# Shaping a helical minibinder against an archease

The starting design is an 84-residue helical minibinder, and its target is an archease domain-containing protein from Acidobacteriota.

Target sequence: MAARDFEVLEHPADIGFRAFGDTLPELFARSAVAMLSIAGDPLAAEPRGEYPLHVESGDRDALMVDWLSEVLYWFDGKRIAFREFRVNEFCDTAIEAAGLGEPRTERHRSRLIVKAVTYHQLKIEQRDGLWTAEVYLDI

Starting design: NRIRREVEKYIRQFEYLLRRLADEGEISEEELEYLIRRFRNDEEFRRIMEEYAKLPPKEAHEKALKFIEKYIKELIREYRREFQ

Structure prediction before any mutation:
């Protein structure tokens, strides 16, 4: 089995996700949920309140990194557990959204500490009408 | 403007990492308070972040994060030398 079983790839202590959407706003919302699924447990959050999120950046790739970084800051810094996101306004350089969730308590424990969102192998593309985002996180 | 927004993001990242170190028990709450206060008066740090913010977004992000991690380690080392 050795030659066919597996090959260890050298990678810094990183983890990533691939997210999907029919539109870019949907892709960004689902990317935030995907990141929070790595960092915590979105399903443990009750959508009791709305929390405004506004992010501006220079291009679409920067917007994704800055959007996810803002969501991570709310989760770790402001201590809000998000269940899902509603995007209200969107273009390649700005997103206005509401995070639906509640203040964190002991039941909203972190699963994996994410140090930063990275540009490493960042890819946002559309193929056959479907948007995908591949994002790596520094842990 | 864009540069000011970028610098504010880096300042938040710095404070976030310090608060996380305190939450993980790597530094005390007393150390956290001192380091945040020391950082907020650091004009050299702000000047460096302003220079990085002029770079293309990917390069700025990568340089700022590396500098922040290095700077946090240096501040913690300085604090412990001075008060321990």
């Amino acid at each position: 089995m050795a030659a066919r079983d597996f090959e260890v790839l050298e990678h810094p202590a990183d983890i990533g996700f691939r997210a999907f959407g029919d539109t870019l706003p949907e892709l960004f919302a689902r990317s935030a949920v995907a990141m929070l699924s790595i960092a915590g447990d979105p399903l443990a959050a009750e959508p009791r309140g709305e929390y405004p999120l506004h992010v501006e950046s220079g291009d679409r790739d920067a917007l994704m990194v800055d959007w996810l970084s803002e969501v991570l800051y709310w989760f770790d810094g402001k201590r809000i557990a998000f269940r899902e996101f509603r995007v209200n306004e969107f273009c390649d350089t700005a997103i206005e959204a509401a995070g639906l969730g509640e203040p964190r308590t002991e039941r909203h424990r972190s699963r994996l500490i994410v140090k930063a969102v990275t540009y490493h192998q960042l890819k946002i593309e559309q193929r056959d009408g479907l948007w995908t985002a591949e994002v790596y996180l520094d842990i | 403007n864009r540069i000011r927004r970028e610098v504010e993001k880096y300042i938040r990242q710095f404070e976030y990492l310090l608060r996380r170190l305190a939450d993980e028990g790597e530094i005390s709450e007393e150390e956290l308070e001192y380091l945040i206060r020391r950082f907020r008066n650091d004009e050299e740090f702000r000047r460096i972040m302003e220079e990085y913010a002029k770079l293309p977004p990917k390069e700025a992000h990568e340089k700022a994060l590396k500098f922040i991690e290095k700077y946090i380690k240096e501040l913690i080392r300085e604090y412990r030398r001075e008060f321990q």

The binder presents helices 1 and 4. On helix 1, Arg5, Lys9 and Arg12 form salt bridges with the target's Glu56, Asp66 and Glu70, while Gln13, Tyr16 and Arg20 hydrogen-bond to its backbone at Val114 and Lys115. On helix 4, Lys58 and His61 rest against target Tyr119.

All structures here are computed, and every effect on binding is a prediction drawn from them, not a measurement. Each candidate is compared with the template, the best design up to that point.

## 1. Arg19His

Arg19His leaves predicted binding essentially unchanged. Neither side chain makes a steady contact from this spot on helix 1, so the starting design remains the template.

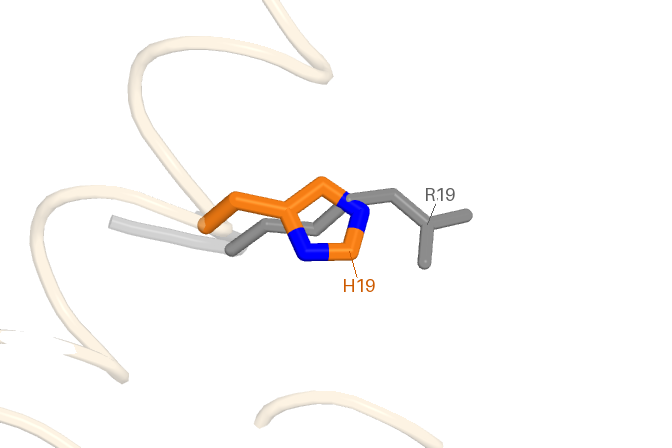
Arg19His, with no target residue near enough to draw; close-ups show the old side chain in gray, the new in orange and any target residues in blue. Each close-up shows one of several predicted models, with close polar atoms joined by dashes; the description keeps to bonds found in a majority of the models.

## 2. Arg12Met and Arg20Asp

With Arg12Met and Arg20Asp, the modelled interaction gets far weaker, and the binder cannot be placed reliably. Methionine cannot keep Arg12's salt bridge to target Glu70. Aspartate replaces an arginine that bonded to the target's Val114 backbone, and would bring negative charge near target Asp76. Either could be responsible, and neither is kept.

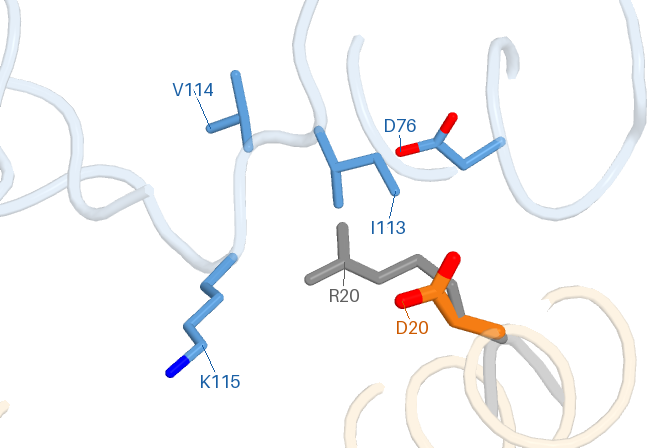
Arg20Asp laid onto the earlier pose, with target Asp76, Ile113, Val114 and Lys115.

## 3. Arg12Lys and Arg20Ser

Arg12Lys with Arg20Ser is predicted to bind much more tightly. Lysine keeps the salt bridge to target Glu70 and lies against both that residue and Tyr73. Serine gives up the backbone bond but still touches target Ile113.

Nearby, binder Tyr16 trades its hydrogen bond to target Asp76 for one to the Lys115 backbone, and binder Arg19 reaches target Gly77. Smaller side chains may let helix 1 settle better, though their effects cannot be separated. Both enter the template.

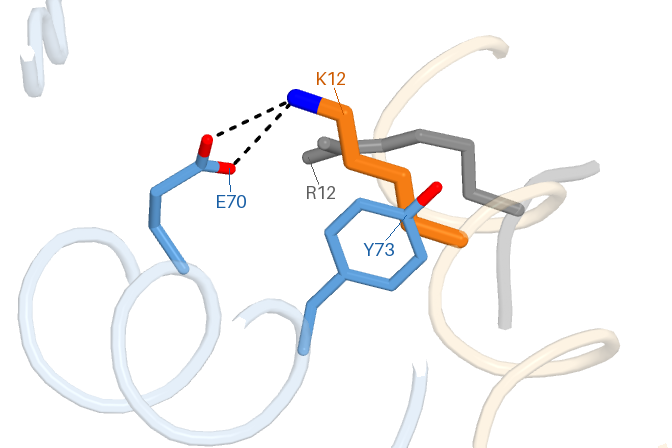
Arg12Lys beside target Glu70 and Tyr73.

## 4. Lys9Glu and Glu15Gln

Lys9Glu and Glu15Gln are predicted to impair binding severely, leaving no dependable pose. Lys9 was paired with target Asp66, so the reversal would turn attraction into repulsion. That seems a likelier cause than the gentler replacement of Glu15, which lay against target Tyr73. The template stands.

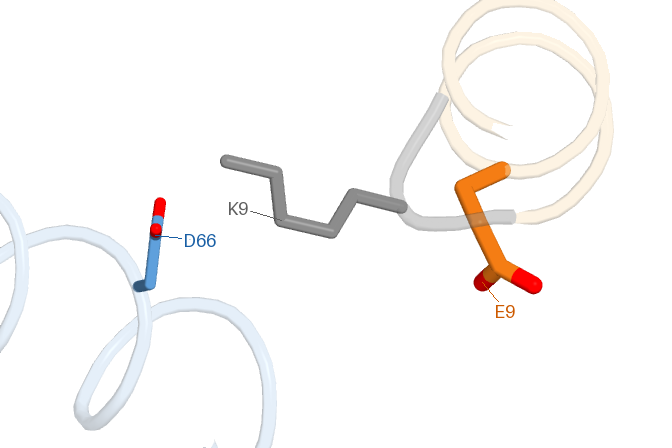
Lys9Glu next to target Asp66.

## 5. Tyr16Gly and Pro57Ala

Predicted binding is greatly improved by Tyr16Gly with Pro57Ala. Tyr16 covered target Leu72, Tyr73, Asp76 and Lys115, whereas glycine only grazes the surface. On helix 4, alanine brushes target Ala62 and Tyr119 as lightly as proline did.

Binder Ser20 now hydrogen-bonds to target Asp76, perhaps because removing the ring gives it access, while binder Gln13 loses its backbone bond. The contacts do not fully explain so large a gain. Both replacements are carried forward.

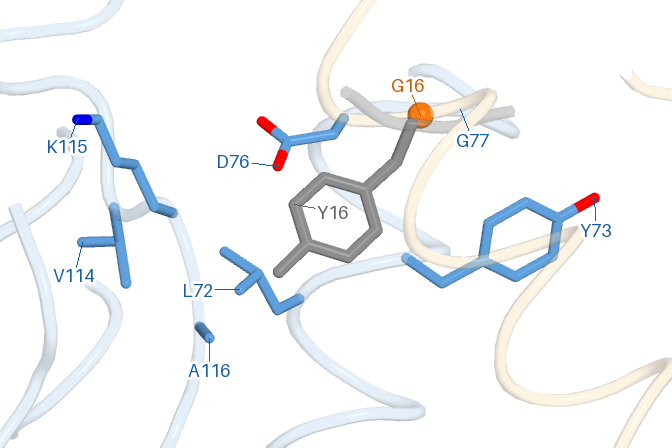
Tyr16Gly among target residues including Leu72, Tyr73, Asp76 and Lys115.

## 6. Lys12His and Leu65Tyr

The candidate carrying Lys12His and Leu65Tyr is predicted to bind more weakly. Histidine still meets target Tyr73, and tyrosine on helix 4 still meets target Ala116, so the contacts say little. Losing positive charge near target Glu70 or adding a bulky ring could each cost something. Neither is retained.

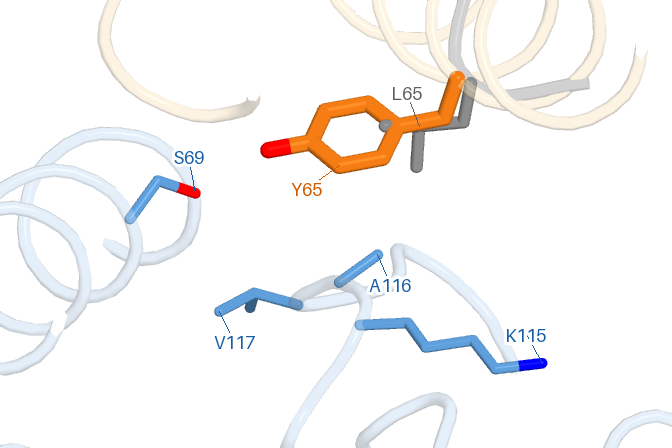
Leu65Tyr with target Ser69, Lys115, Ala116 and Val117.

## 7. Glu24Ser

Glu24Ser makes no appreciable difference to predicted binding. Glutamate leaned on target Ile113 and the shorter serine hardly reaches it, suggesting that this contact contributes little. The template keeps Glu24.

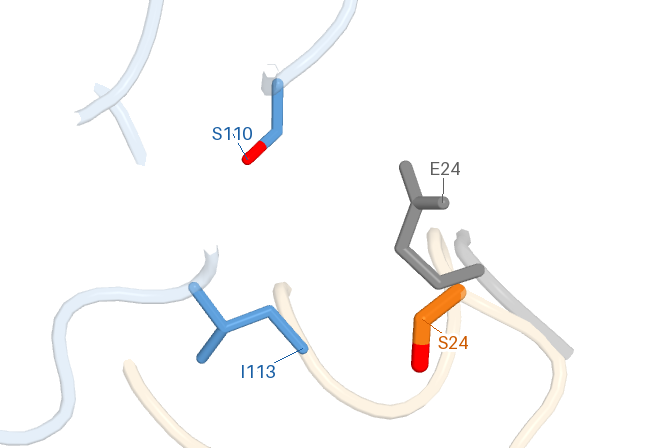
Glu24Ser near target Ser110 and Ile113.

## 8. Gln13Tyr and Ser20Asn

With Gln13Tyr and Ser20Asn, the modelled interaction stays about as strong. Tyrosine lies across target Lys115 and Ala116, where glutamine only skimmed Ser69 and Tyr73. Asparagine preserves the hydrogen bond to target Asp76 and adds contact with Ile113, but binder His61 slips off target Val65. The added contacts bring no net benefit, and the template is unaltered.

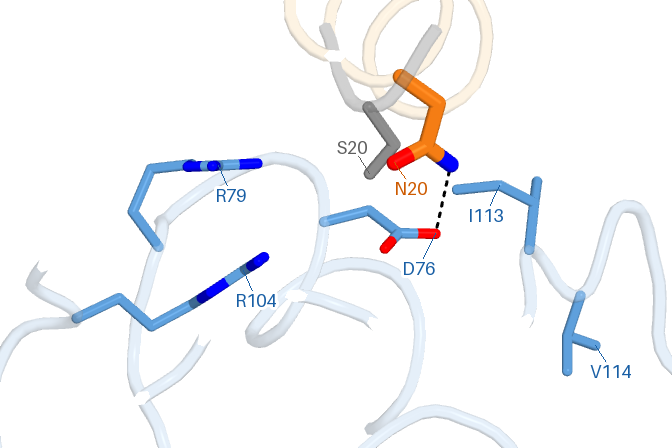
Ser20Asn with target Asp76, Arg79, Arg104, Ile113 and Val114.

## 9. Lys58Leu

Predicted binding is unchanged by Lys58Leu. Leucine rests on target Tyr119 as lysine did, so the ring probably needs hydrocarbon contact more than charge. Lys58 stays.

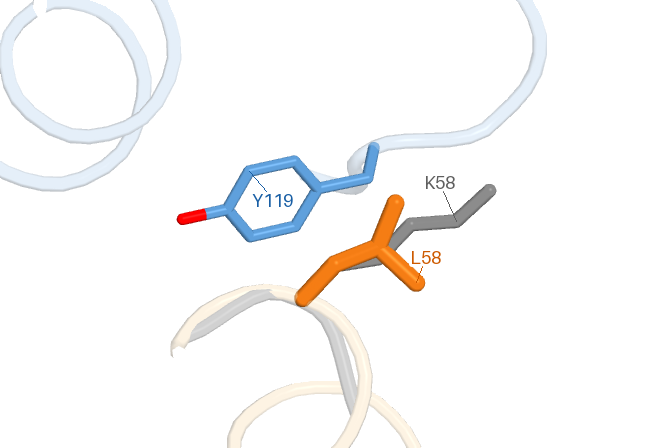
Lys58Leu against target Tyr119.

## 10. Gly16Arg and His61Arg

Gly16Arg with His61Arg is predicted to bind about as well as the template. Arg16 refills the space by target Leu72 and Tyr73, forms a salt bridge with Asp76 and bonds to the Val114 and Lys115 backbone. Arg61 keeps histidine's contacts with target Val65, Val117 and Tyr119 and adds a hydrogen bond to Ser69, while binder Leu65 leaves target Ala116.

Position 16 can therefore hold a large residue. The cost of ordering and desolvating arginines may offset their new bonds. Neither is adopted.

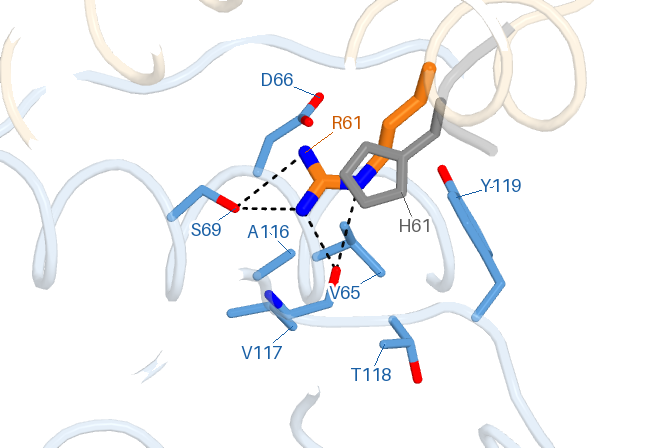
His61Arg among target residues including Val65, Ser69, Val117 and Tyr119.

## 11. Arg19His

On the present template, Arg19His is predicted to improve binding. Arginine touched target Gly77, whereas histidine sits against both Asp76 and Gly77, and binder Lys12 regains close contact with target Glu70.

This replacement was neutral in candidate 1, when position 19 had no steady partner. The intervening changes appear to have brought it within reach, where a compact ring fits well. His19 joins the template.

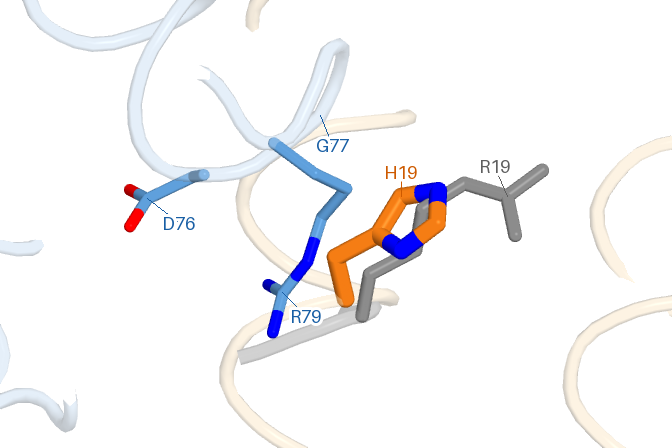
Arg19His with target Asp76, Gly77 and Arg79.

## 12. Ala64Gly

Ala64Gly has no clear effect on predicted binding. This helix 4 position makes no steady target contact in either form. Binder Lys9 gains a bond to the target's Glu56 backbone without evident benefit, and alanine stays.

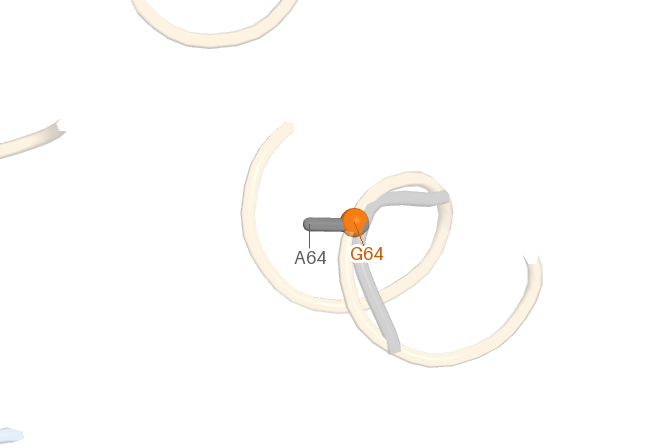
Ala64Gly, with no target residue close enough to show.

## 13. Lys12Met and His61Val

The modelled interaction becomes much weaker with Lys12Met and His61Val. Methionine still touches target Tyr73 but loses the Glu70 salt bridge. Valine retains target Tyr119, yet misses Val65 and cannot hydrogen-bond to the Val117 backbone. Binder Arg5 also loses its salt bridge to target Glu56. Both helices give up polar anchors, so the blame may be shared, and the pair is dropped.

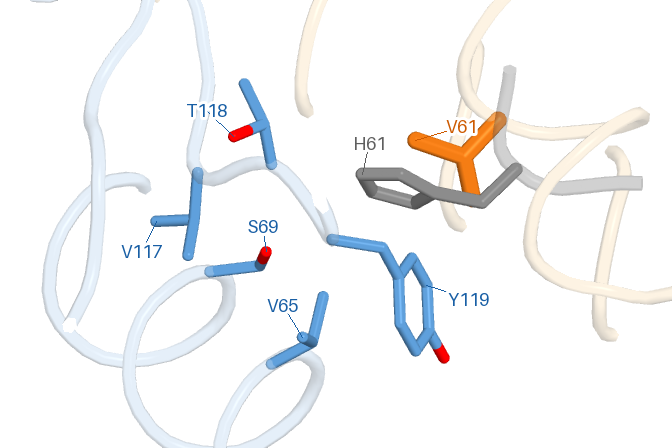
His61Val with target Val65, Ser69, Val117, Thr118 and Tyr119.

## 14. Arg46Lys and Leu65Ala

Arg46Lys and Leu65Ala leave predicted binding about where it was. Position 46, on helix 3, has no steady target partner. Alanine loses most of leucine's contact with target Ala116, while binder Glu69 settles against target Lys115. The leucine looks dispensable, but the template is kept.

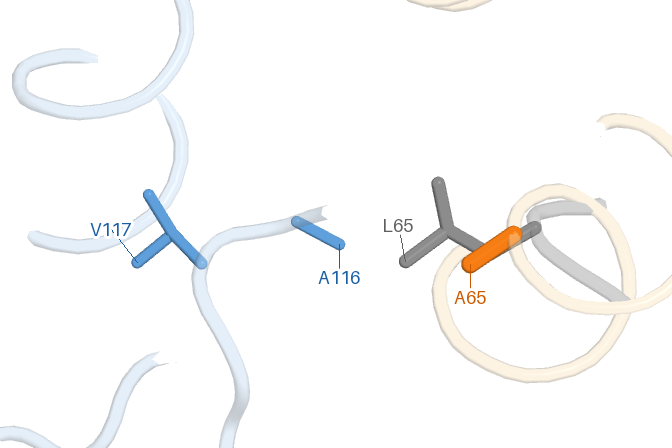
Leu65Ala beside target Ala116 and Val117.

## 15. Glu6Asp and Lys12Pro

Predicted binding is sharply reduced by Glu6Asp with Lys12Pro. Aspartate withdraws from the like-charged target Asp66, which ought to be harmless. Proline, however, removes the salt bridge to target Glu70 and probably distorts helix 1, since it lacks a backbone amide hydrogen. The pose shifts, and binder Glu15 and His19 lose their target contacts. Neither replacement goes forward.

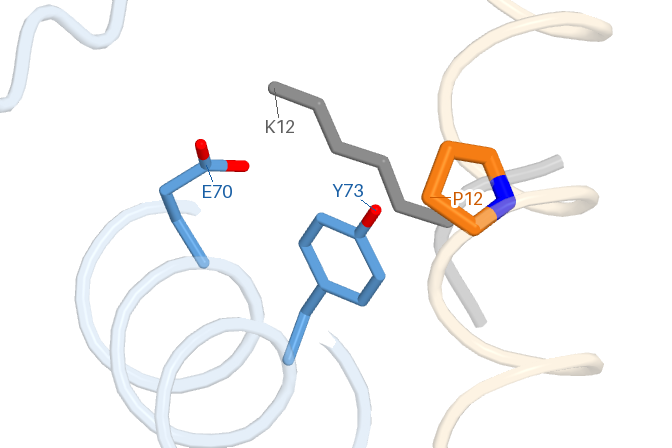
Lys12Pro beside target Glu70 and Tyr73.

## 16. His19Lys and Glu69Arg

His19Lys and Glu69Arg together are predicted to impair binding. Lysine leaves target Asp76, bonds to the Gly77 backbone and lies against the positively charged Arg79. On helix 4, arginine turns a repulsion with target Asp138 into a salt bridge but forfeits the one to Lys115.

Binder Arg5, Lys12 and Glu15 also lose contacts, so a loosened helix 1 may outweigh the local gains. The template holds.

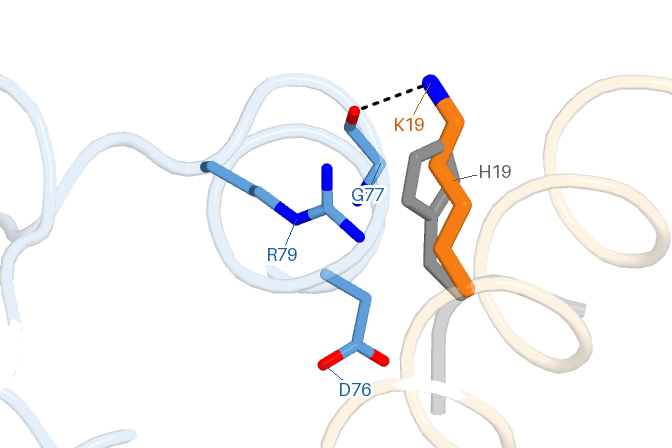
His19Lys with target Asp76, Gly77 and Arg79.

## 17. Lys9Glu and Ala57Phe

With Lys9Glu and Ala57Phe, the binder is predicted to bind more weakly. Phenylalanine adds contact with target Gly58 and Ala62, but glutamate abandons the Asp66 salt bridge and sits near the like-charged Glu70. As in candidate 4, the charge reversal is the likelier cause, though it is never tested alone. Both are set aside.

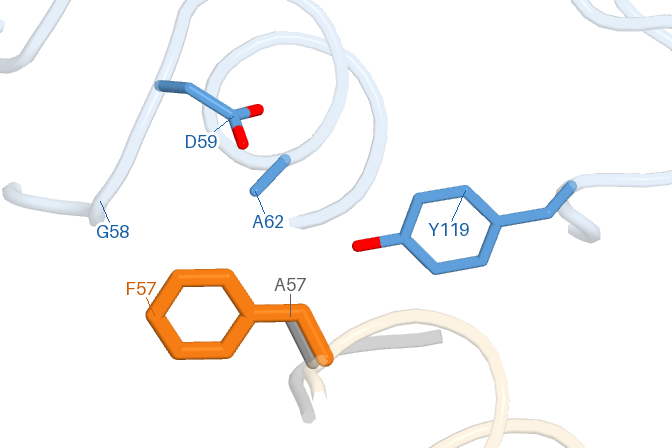
Ala57Phe with target Gly58, Asp59, Ala62 and Tyr119.

## The final design

The best design is candidate 11, carrying Arg12Lys, Tyr16Gly, Arg19His, Arg20Ser and Pro57Ala. It has a confidently modelled interface and is predicted to bind far more tightly than the start.

Final sequence: NRIRREVEKYIKQFEGLLHSLADEGEISEEELEYLIRRFRNDEEFRRIMEEYAKLPAKEAHEKALKFIEKYIKELIREYRREFQ

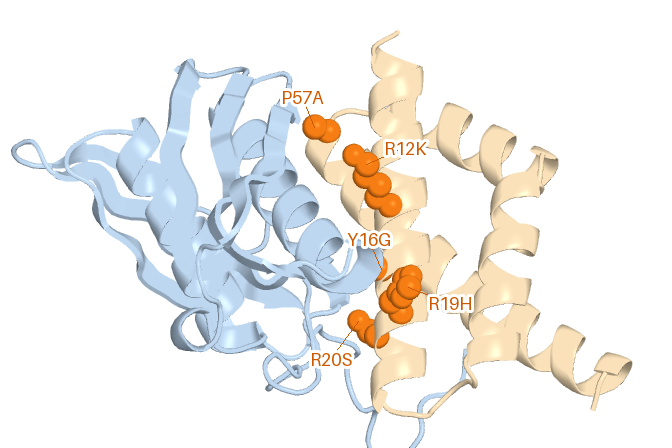
The final complex, with the target pale blue, the binder pale orange and the side chains that differ from the start as orange spheres.

## What this target wants

The predictions favor positive residues at binder positions 5, 9 and 12, facing target Glu56, Asp66 and Glu70. Every candidate that removes the charge at 9 or 12 has reduced predicted binding, although each also carries another replacement.

Around target Asp76, they favor histidine at 19 and a small hydrogen-bond donor, serine or asparagine, at 20. Glycine suffices at 16, and arginine is tolerated there. Binder Asp23, never varied, forms salt bridges with target Arg79 and Arg104.

On helix 4, the models favor a residue at 61 that both covers target Val65 and Tyr119 and bonds to the Val117 backbone, as histidine and arginine do. Position 58 accepts lysine or leucine, while binder Glu24 and Leu65 can shrink at little predicted cost.

The predictions argue against acids at 9 or 20, proline in the middle of helix 1, and new contacts made at the expense of that helix's salt bridges.